The target was a HAD-superfamily hydrolase from Bacteroidota: MNKDVKAIVFDLGGVLLDLDFQKTFHAMSEVLQMEFSPENISDETNNLLAEYEKGKVRTETLIWHLQRLNKEVIVPEPSAMIMAWNAMLVGFKQSKLDILKQLKMDYRLYLLSNTNELHLKRIDQILLEQYHIQDFEGAFFDKAYYSHLIGMRKPDSEIYHFVTQDIGISPEKILFIDDNVANISAAEQYGWQTILYDVNTDLADNLQHRLKFL

The starting binder was a nanobody (VHH): QVQLQESGGGLVQAGGSLRLSCAASGRGGVFLNWGWFRQAPGKEREFVTAINLLDDSTNYADSVKGRFTISRDNAKNTAYLQMNSLKPEDTAVYYCAGTYSKTGFSGGAYDYWGQGTQVTVSS

Here is the predicted structure of the unmutated complex.
Amino acid sequence: MNKDVKAIVFDLGGVLLDLDFQKTFHAMSEVLQMEFSPENISDETNNLLAEYEKGKVRTETLIWHLQRLNKEVIVPEPSAMIMAWNAMLVGFKQSKLDILKQLKMDYRLYLLSNTNELHLKRIDQILLEQYHIQDFEGAFFDKAYYSHLIGMRKPDSEIYHFVTQDIGISPEKILFIDDNVANISAAEQYGWQTILYDVNTDLADNLQHRLKFL
Amino acid sequence: QVQLQESGGGLVQAGGSLRLSCAASGRGGVFLNWGWFRQAPGKEREFVTAINLLDDSTNYADSVKGRFTISRDNAKNTAYLQMNSLKPEDTAVYYCAGTYSKTGFSGGAYDYWGQGTQVTVSS
Repeated sequence: MNKDVKAIVFDLGGVLLDLDFQKTFHAMSEVLQMEFSPENISDETNNLLAEYEKGKVRTETLIWHLQRLNKEVIVPEPSAMIMAWNAMLVGFKQSKLDILKQLKMDYRLYLLSNTNELHLKRIDQILLEQYHIQDFEGAFFDKAYYSHLIGMRKPDSEIYHFVTQDIGISPEKILFIDDNVANISAAEQYGWQTILYDVNTDLADNLQHRLKFL
Repeated sequence: QVQLQESGGGLVQAGGSLRLSCAASGRGGVFLNWGWFRQAPGKEREFVTAINLLDDSTNYADSVKGRFTISRDNAKNTAYLQMNSLKPEDTAVYYCAGTYSKTGFSGGAYDYWGQGTQVTVSS
């Protein structure tokens, strides 16, 4: 499974971009004056978030909904909600960007991200601030696929089919790296090679272990 | 923020050939369907051809079948229209378009449009 890899598909959040979900849960709870956590998010809100990741919901519609989750307090300002929403986006480590530059010499590289309009806008700002990068995709990848722009998301089987057809490489020659078990399982069912990435480990070590027979 | 840019238009004699290109740039420039449309002076815009990403199936307006061929290069995010055996009736502004809709036969199904390129076929 090693020497046949021709393309590498990276998840963004957790894999390349450091995330801290607790920062958003804490910030949202503070702004809304209520507990905002995975355990306490209603089915309605979860569905809206999933649709937002597919680009089916406008940003102002999402913000309007979130602002009004606690009906017993004054509605917070949109800017405060957006800041809380984005709080989880920590930044990029130089070492991970360096790995991408190295791998690009021998492999076709792709990005496949479940994301949304607000996060991607903030991610652009982070890359500009940290590294003066204005064209993230052009700098590191042959192509990037963002769920909210294409209307499909992981782990839905359609997105793996769409990406595979667009890349034009046999599924078994595609290596997918993601930190989410459901995303990895769905990719395996489609026929991609996979690494379930543990965010507490070194990305270079994970890749070298898989690719050492090249 | 997808942008579509056509090129390859111009003046050609009847019976000649032209090859149009349409390059997509920006995020989300990966489409389920690429389409070509055209608009002659004083007429409504009409469907010319489309190609589907998933199975490369194509559809052609009757007026261009056998003369025009659509193709794509996914690596370059580009669609092409090869136009052979051109007739004065093919004179129009040609537009490329892209969509994630499963139906690619009507202009209403297309979310992204190029600015158009003039094709003029002289007799």

The site spanned helices and strands of the hydrolase. It offered a hydrophobic surface, including Y145, Y146, L149, I150 and F162, with the charged residues D124, E137, K143 and D166 alongside. The nanobody met it with all three CDR loops and with framework residues N74 and N77. Numbering is sequential along each chain, with no antibody scheme applied.

Nothing here was measured: every structure and outcome was a computed prediction. Each candidate was made from, and compared with, the best design so far, called the baseline.

## Candidate 1: L53W

The first mutation was L to W at position 53 in CDR2, where leucine lay against the target's F162 and D166. The variant's affinity probably sank far below the baseline. No reliable binding mode emerged, perhaps because the indole ring needed more room than this spot allowed.

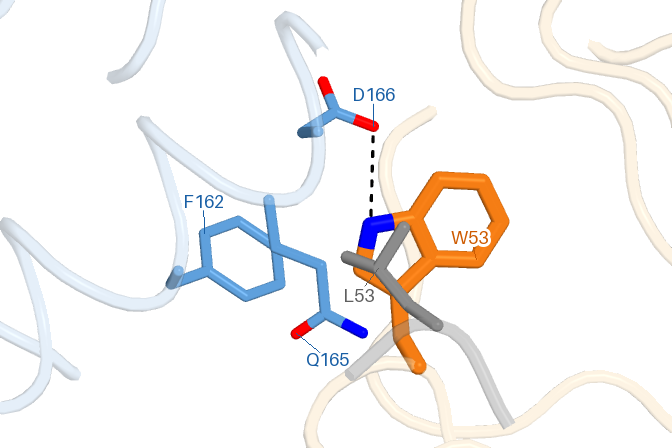
L53W beside target F162, Q165 and D166, with the old side chain in gray, the new one in orange and target residues in blue. Each close-up shows one of several predicted models, with close polar atoms joined by dashes; the description keeps to bonds found in a majority of the models.

## Candidate 2: L53V

The same leucine was next changed from L to V. The model suggested that this hindered recognition. Valine only grazed F162 and D166, and the binder's N77 lost its hydrogen bond to target K143. One carbon shorter, the side chain apparently could not fill the space.

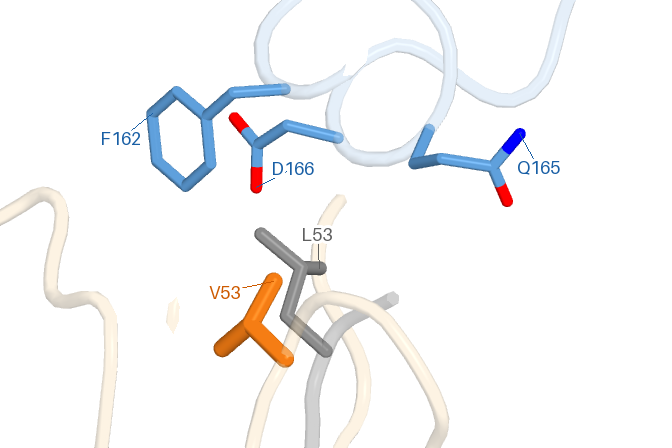
L53V with target F162, Q165 and D166.

## Candidate 3: G29A, L53I and T103D

This candidate combined G to A at position 29 in CDR1, L to I at position 53, and T to D at position 103 in CDR3. Of the old residues, only L53 had steady target contacts. The variant showed better predicted binding and became the baseline.

I53 kept F162 and D166 and also reached Q165, while A29 and D103 made no lasting contact. Isoleucine may have offered leucine's volume in a more suitable shape, but no mutation could be credited alone.

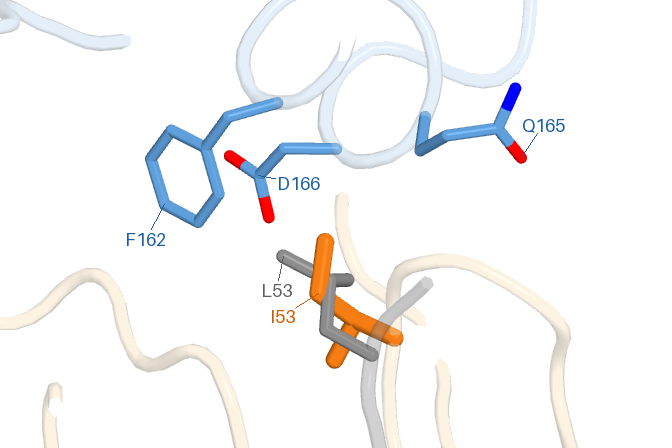
L53I with target F162, Q165 and D166.

## Candidate 4: R27T

In CDR1, R to T at position 27 replaced an arginine that lay along target L120, Y146 and L149 and formed salt bridges with D124 and E137. With threonine, engagement was predicted to be severely impaired. The complex could not be modelled with confidence. A short, neutral residue presumably supplied neither arginine's long packing surface nor its charge.

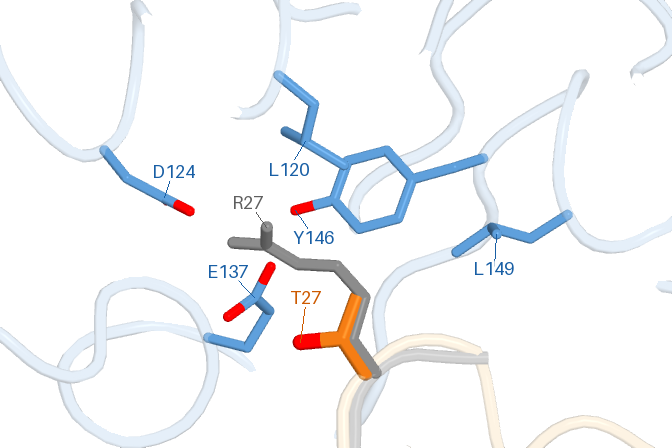
R27T, laid onto the earlier design's pose, with target L120, D124, E137, Y146 and L149.

## Candidate 5: L32I

The mutation L to I at position 32 altered a CDR1 residue resting on target F162. It was expected to raise affinity and was carried forward. I32 touched M152 as well as F162, suggesting that moving the side chain's branch point improved the hydrophobic fit without adding bulk.

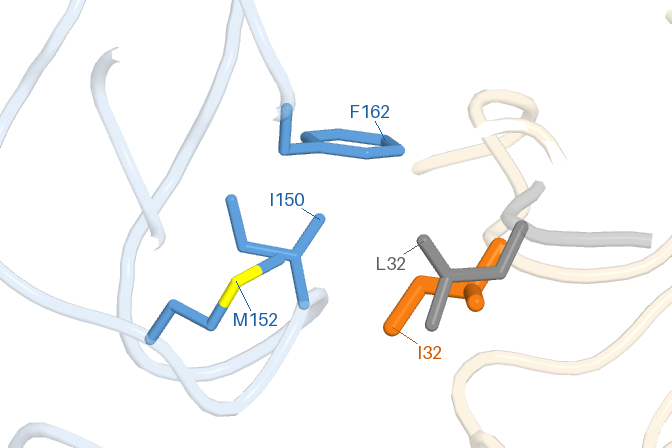
L32I with target I150, M152 and F162.

## Candidate 6: F31T

Next came F to T at position 31, where the CDR1 phenylalanine only brushed target F162. Affinity probably fell far below the baseline, and no dependable pose was found. So slight a contact did not explain the loss; the ring may instead have supported the loop's shape.

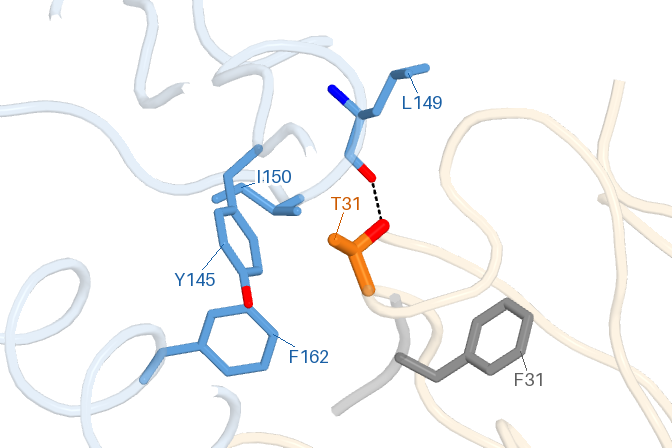
F31T with target Y145, L149, I150 and F162.

## Candidate 7: D55K

In CDR2, D to K at position 55 reversed the charge of a residue with no steady target contact. The model suggested enhanced recognition, and this became the baseline.

K55 also stayed clear of the target. However, framework R72 gained a salt bridge with target D166 while approaching the like-charged K143, and binder L54 stopped packing against target H161. The benefit seemed indirect, perhaps from a more positive loop near an acidic stretch of the target.

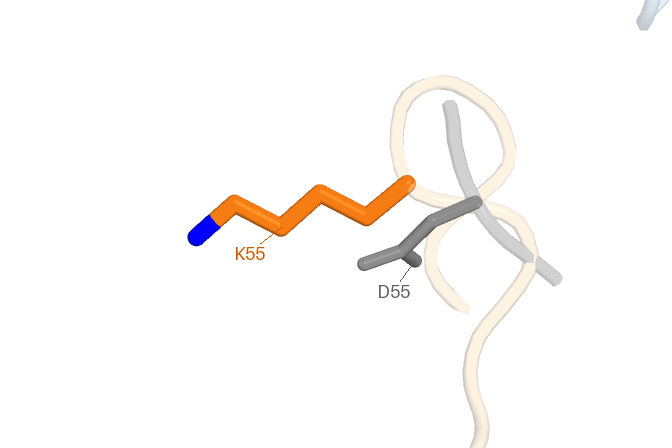
D55K, with no target residue close enough to be drawn.

## Candidate 8: V30D

The mutation V to D at position 30 replaced a CDR1 valine nestled against target K143 and Y145. The variant showed much poorer predicted binding, with no credible pose. Although aspartate can pair with lysine, the cost of partly burying a carboxylate probably outweighed any attraction.

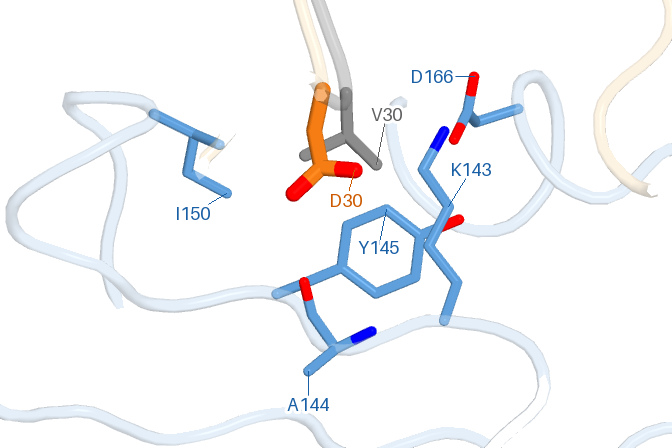
V30D with target K143, A144, Y145, I150 and D166.

## Candidate 9: V30L

The same valine was then changed from V to L. With leucine, engagement was likely to be greatly impaired. L30 still met K143 and Y145, so the contacts did not account for the drop. The position may have required valine's compact, β-branched shape as well as its hydrophobicity.

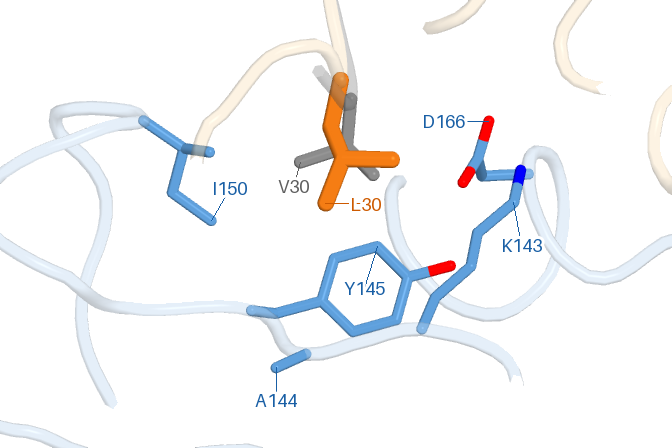
V30L with target K143, A144, Y145, I150 and D166.

## Candidate 10: Y100I

In CDR3, Y to I at position 100 replaced a ring lying on target L149 and I150. This was expected to leave affinity about the same, and the baseline stood. I100 kept both neighbours. Binder V30 gained contact with I150 and F162, while N74 lost its backbone hydrogen bond to K143. Neither the ring nor its hydroxyl seemed essential.

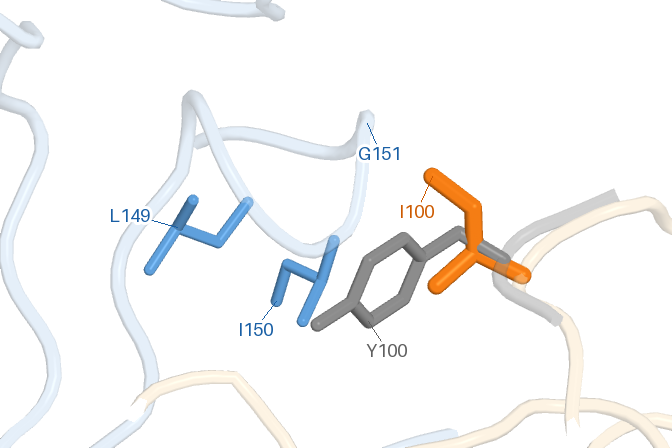
Y100I with target L149, I150 and G151.

## Candidate 11: L54W

The mutation L to W at position 54 enlarged a CDR2 residue that packed on target F162 and made a backbone hydrogen bond to H161. Affinity probably dropped below the baseline. W54 kept those interactions and added packing with M152, E158 and H161. The wider contact did not explain the decline, though the bulky ring may have fitted only with strain.

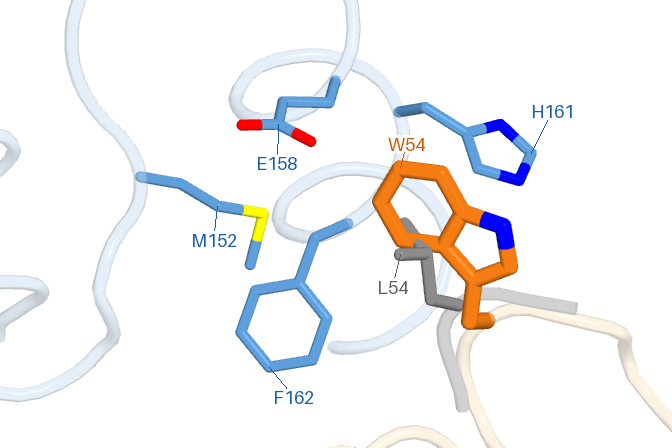
L54W with target M152, E158, H161 and F162.

## Candidate 12: G28A

In CDR1, G to A at position 28 added a methyl group where glycine skimmed target L149. The model suggested that this strongly hindered recognition. A28 still only skimmed L149; V30 gained I150 and F162, and N74 lost its backbone bond to K143. Similar shifts had been harmless in candidate 10, so the loop may instead have needed a backbone conformation that favors glycine.

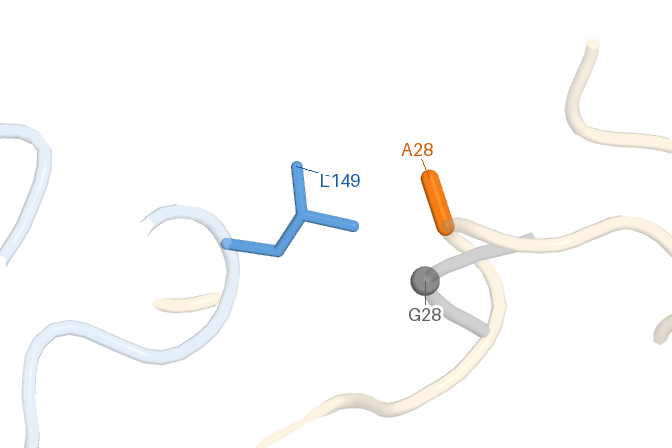
G28A with target L149.

## Candidate 13: R27M, I53A and Y100H

This candidate joined R to M at position 27, I to A at position 53, and Y to H at position 100. These residues had contacted the target around D124 and E137, F162, and L149, respectively. Predicted binding was far poorer, and no trustworthy pose remained. Losing arginine's charge and shrinking position 53 were plausible causes, but the effects could not be separated.

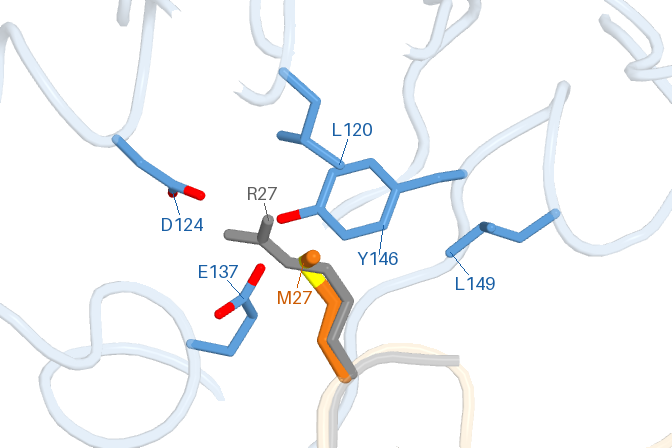
R27M, laid onto the earlier design's pose, with target L120, D124, E137, Y146 and L149.

## Candidate 14: Y100A

The mutation Y to A at position 100 cut the side chain on target L149 and I150 back to a methyl group. With alanine, engagement was likely to be roughly preserved, and the baseline was retained. A100 touched only I150. V30 again gained I150 and F162, and N74 traded its backbone bond to K143 for a hydrogen bond to the backbone of D166. Tyrosine apparently contributed little, or these adjustments compensated.

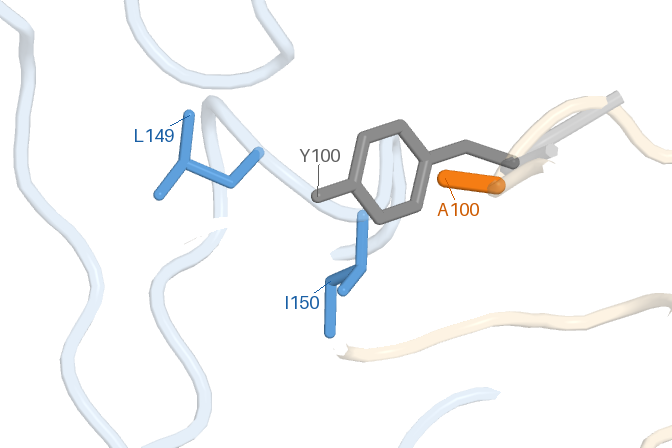
Y100A with target L149 and I150.

## Candidate 15: I32L, Y100L and K102G

Here I to L at position 32 accompanied Y to L at position 100 and K to G at position 102. I32 had touched target M152 and F162, Y100 had covered L149 and I150, and K102 in CDR3 had formed a salt bridge with E158. The combination was expected to lower affinity.

L32 only grazed F162, L100 kept just I150, and G102 had no steady contact. Elsewhere, V30 and L54 gained packing, while R72 and N74 lost their interactions with K143. Reversing candidate 5 probably contributed, and the missing salt bridge may have too.

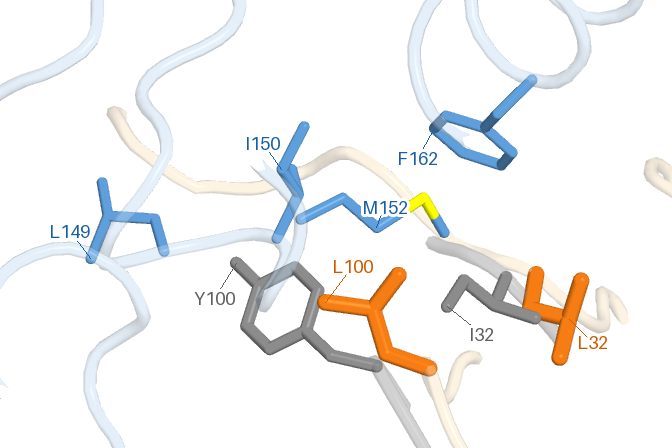
Y100L and I32L with target L149, I150, M152 and F162.

## Candidate 16: V30A, I53R and Y100L

This candidate combined V to A at position 30, I to R at position 53, and Y to L at position 100. The old residues had packed around target Y145, F162 and I150, respectively. Affinity probably sank far below the baseline, and the binder could not be placed reliably. Positions 30 and 53, both sensitive earlier, were the likelier causes, though neither mutation was tested alone.

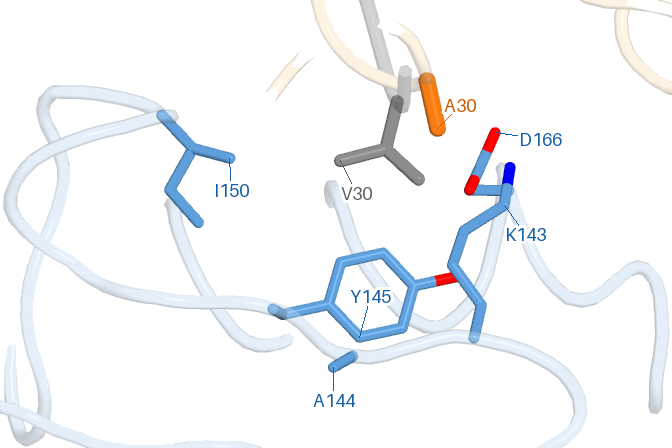
V30A with target K143, A144, Y145, I150 and D166.

## Candidate 17: G28V, I53Y and L54R

The mutations were G to V at position 28, I to Y at position 53, and L to R at position 54. The glycine had brushed target L149, and both CDR2 residues had rested on F162. The model suggested severely hindered recognition and gave no convincing pose. Each mutation enlarged a position where added bulk had already been costly, so any could have contributed.

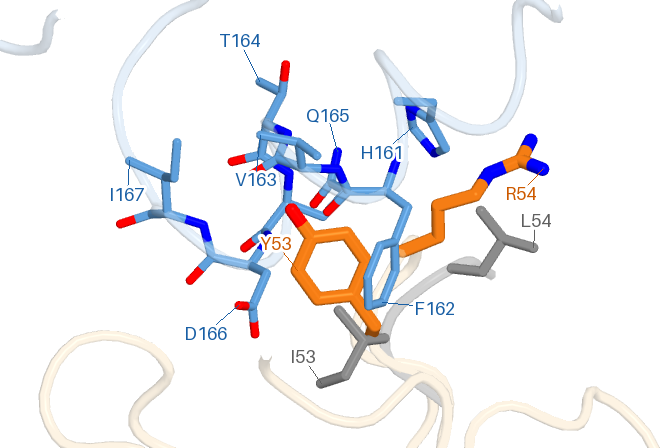
I53Y and L54R, laid onto the earlier design's pose, with target residues H161 through I167.

## Candidate 18: F31M

The mutation F to M at position 31 put a flexible hydrophobic chain in place of the ring that brushed target F162. The variant showed much poorer predicted binding, without a dependable pose. Together with the threonine result, this suggested that CDR1 relied on the ring's rigid shape.

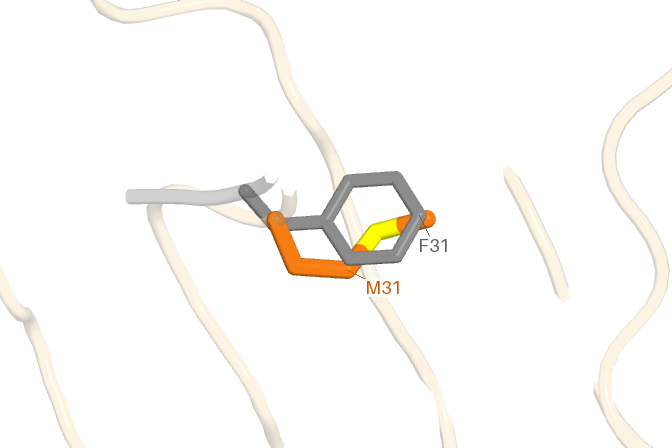
F31M, with no target residue close enough to be drawn.

## What the target favored

The best design was candidate 7, carrying G29A, L32I, L53I, D55K and T103D. Its interface was modelled with confidence, and it was predicted to bind far better than the starting nanobody.

Its sequence was: QVQLQESGGGLVQAGGSLRLSCAASGRGAVFINWGWFRQAPGKEREFVTAINILKDSTNYADSVKGRFTISRDNAKNTAYLQMNSLKPEDTAVYYCAGTYSKDGFSGGAYDYWGQGTQVTVSS

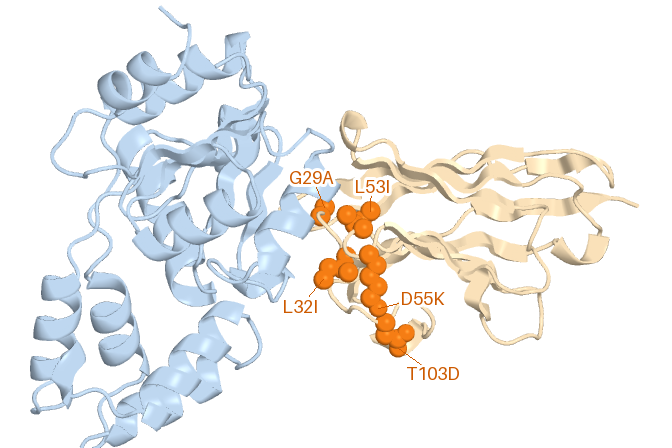
The final complex, with the target in pale blue, the binder in pale orange and side chains that differ from the start as orange spheres.

The predictions favored a long, positive side chain at binder position 27, where arginine spanned a hydrophobic patch and paired with target D124 and E137. They also favored closely sized aliphatic residues: V30 against target K143 and Y145, and I32, I53 and L54 around target F162. Polar contacts completed the interface, with binder N74 and N77 meeting K143, R72 meeting D166, and K102 meeting E158, though none was tested alone.

Residues with little or no target contact also mattered. The predictions favored glycine at binder position 28, phenylalanine at 31, and lysine over aspartate at 55, whereas position 100 accepted isoleucine or alanine despite lying on the target. They argued against shortening and neutralizing R27, adding charge or length at 30, shrinking 53, and placing bulky rings at 53 or 54.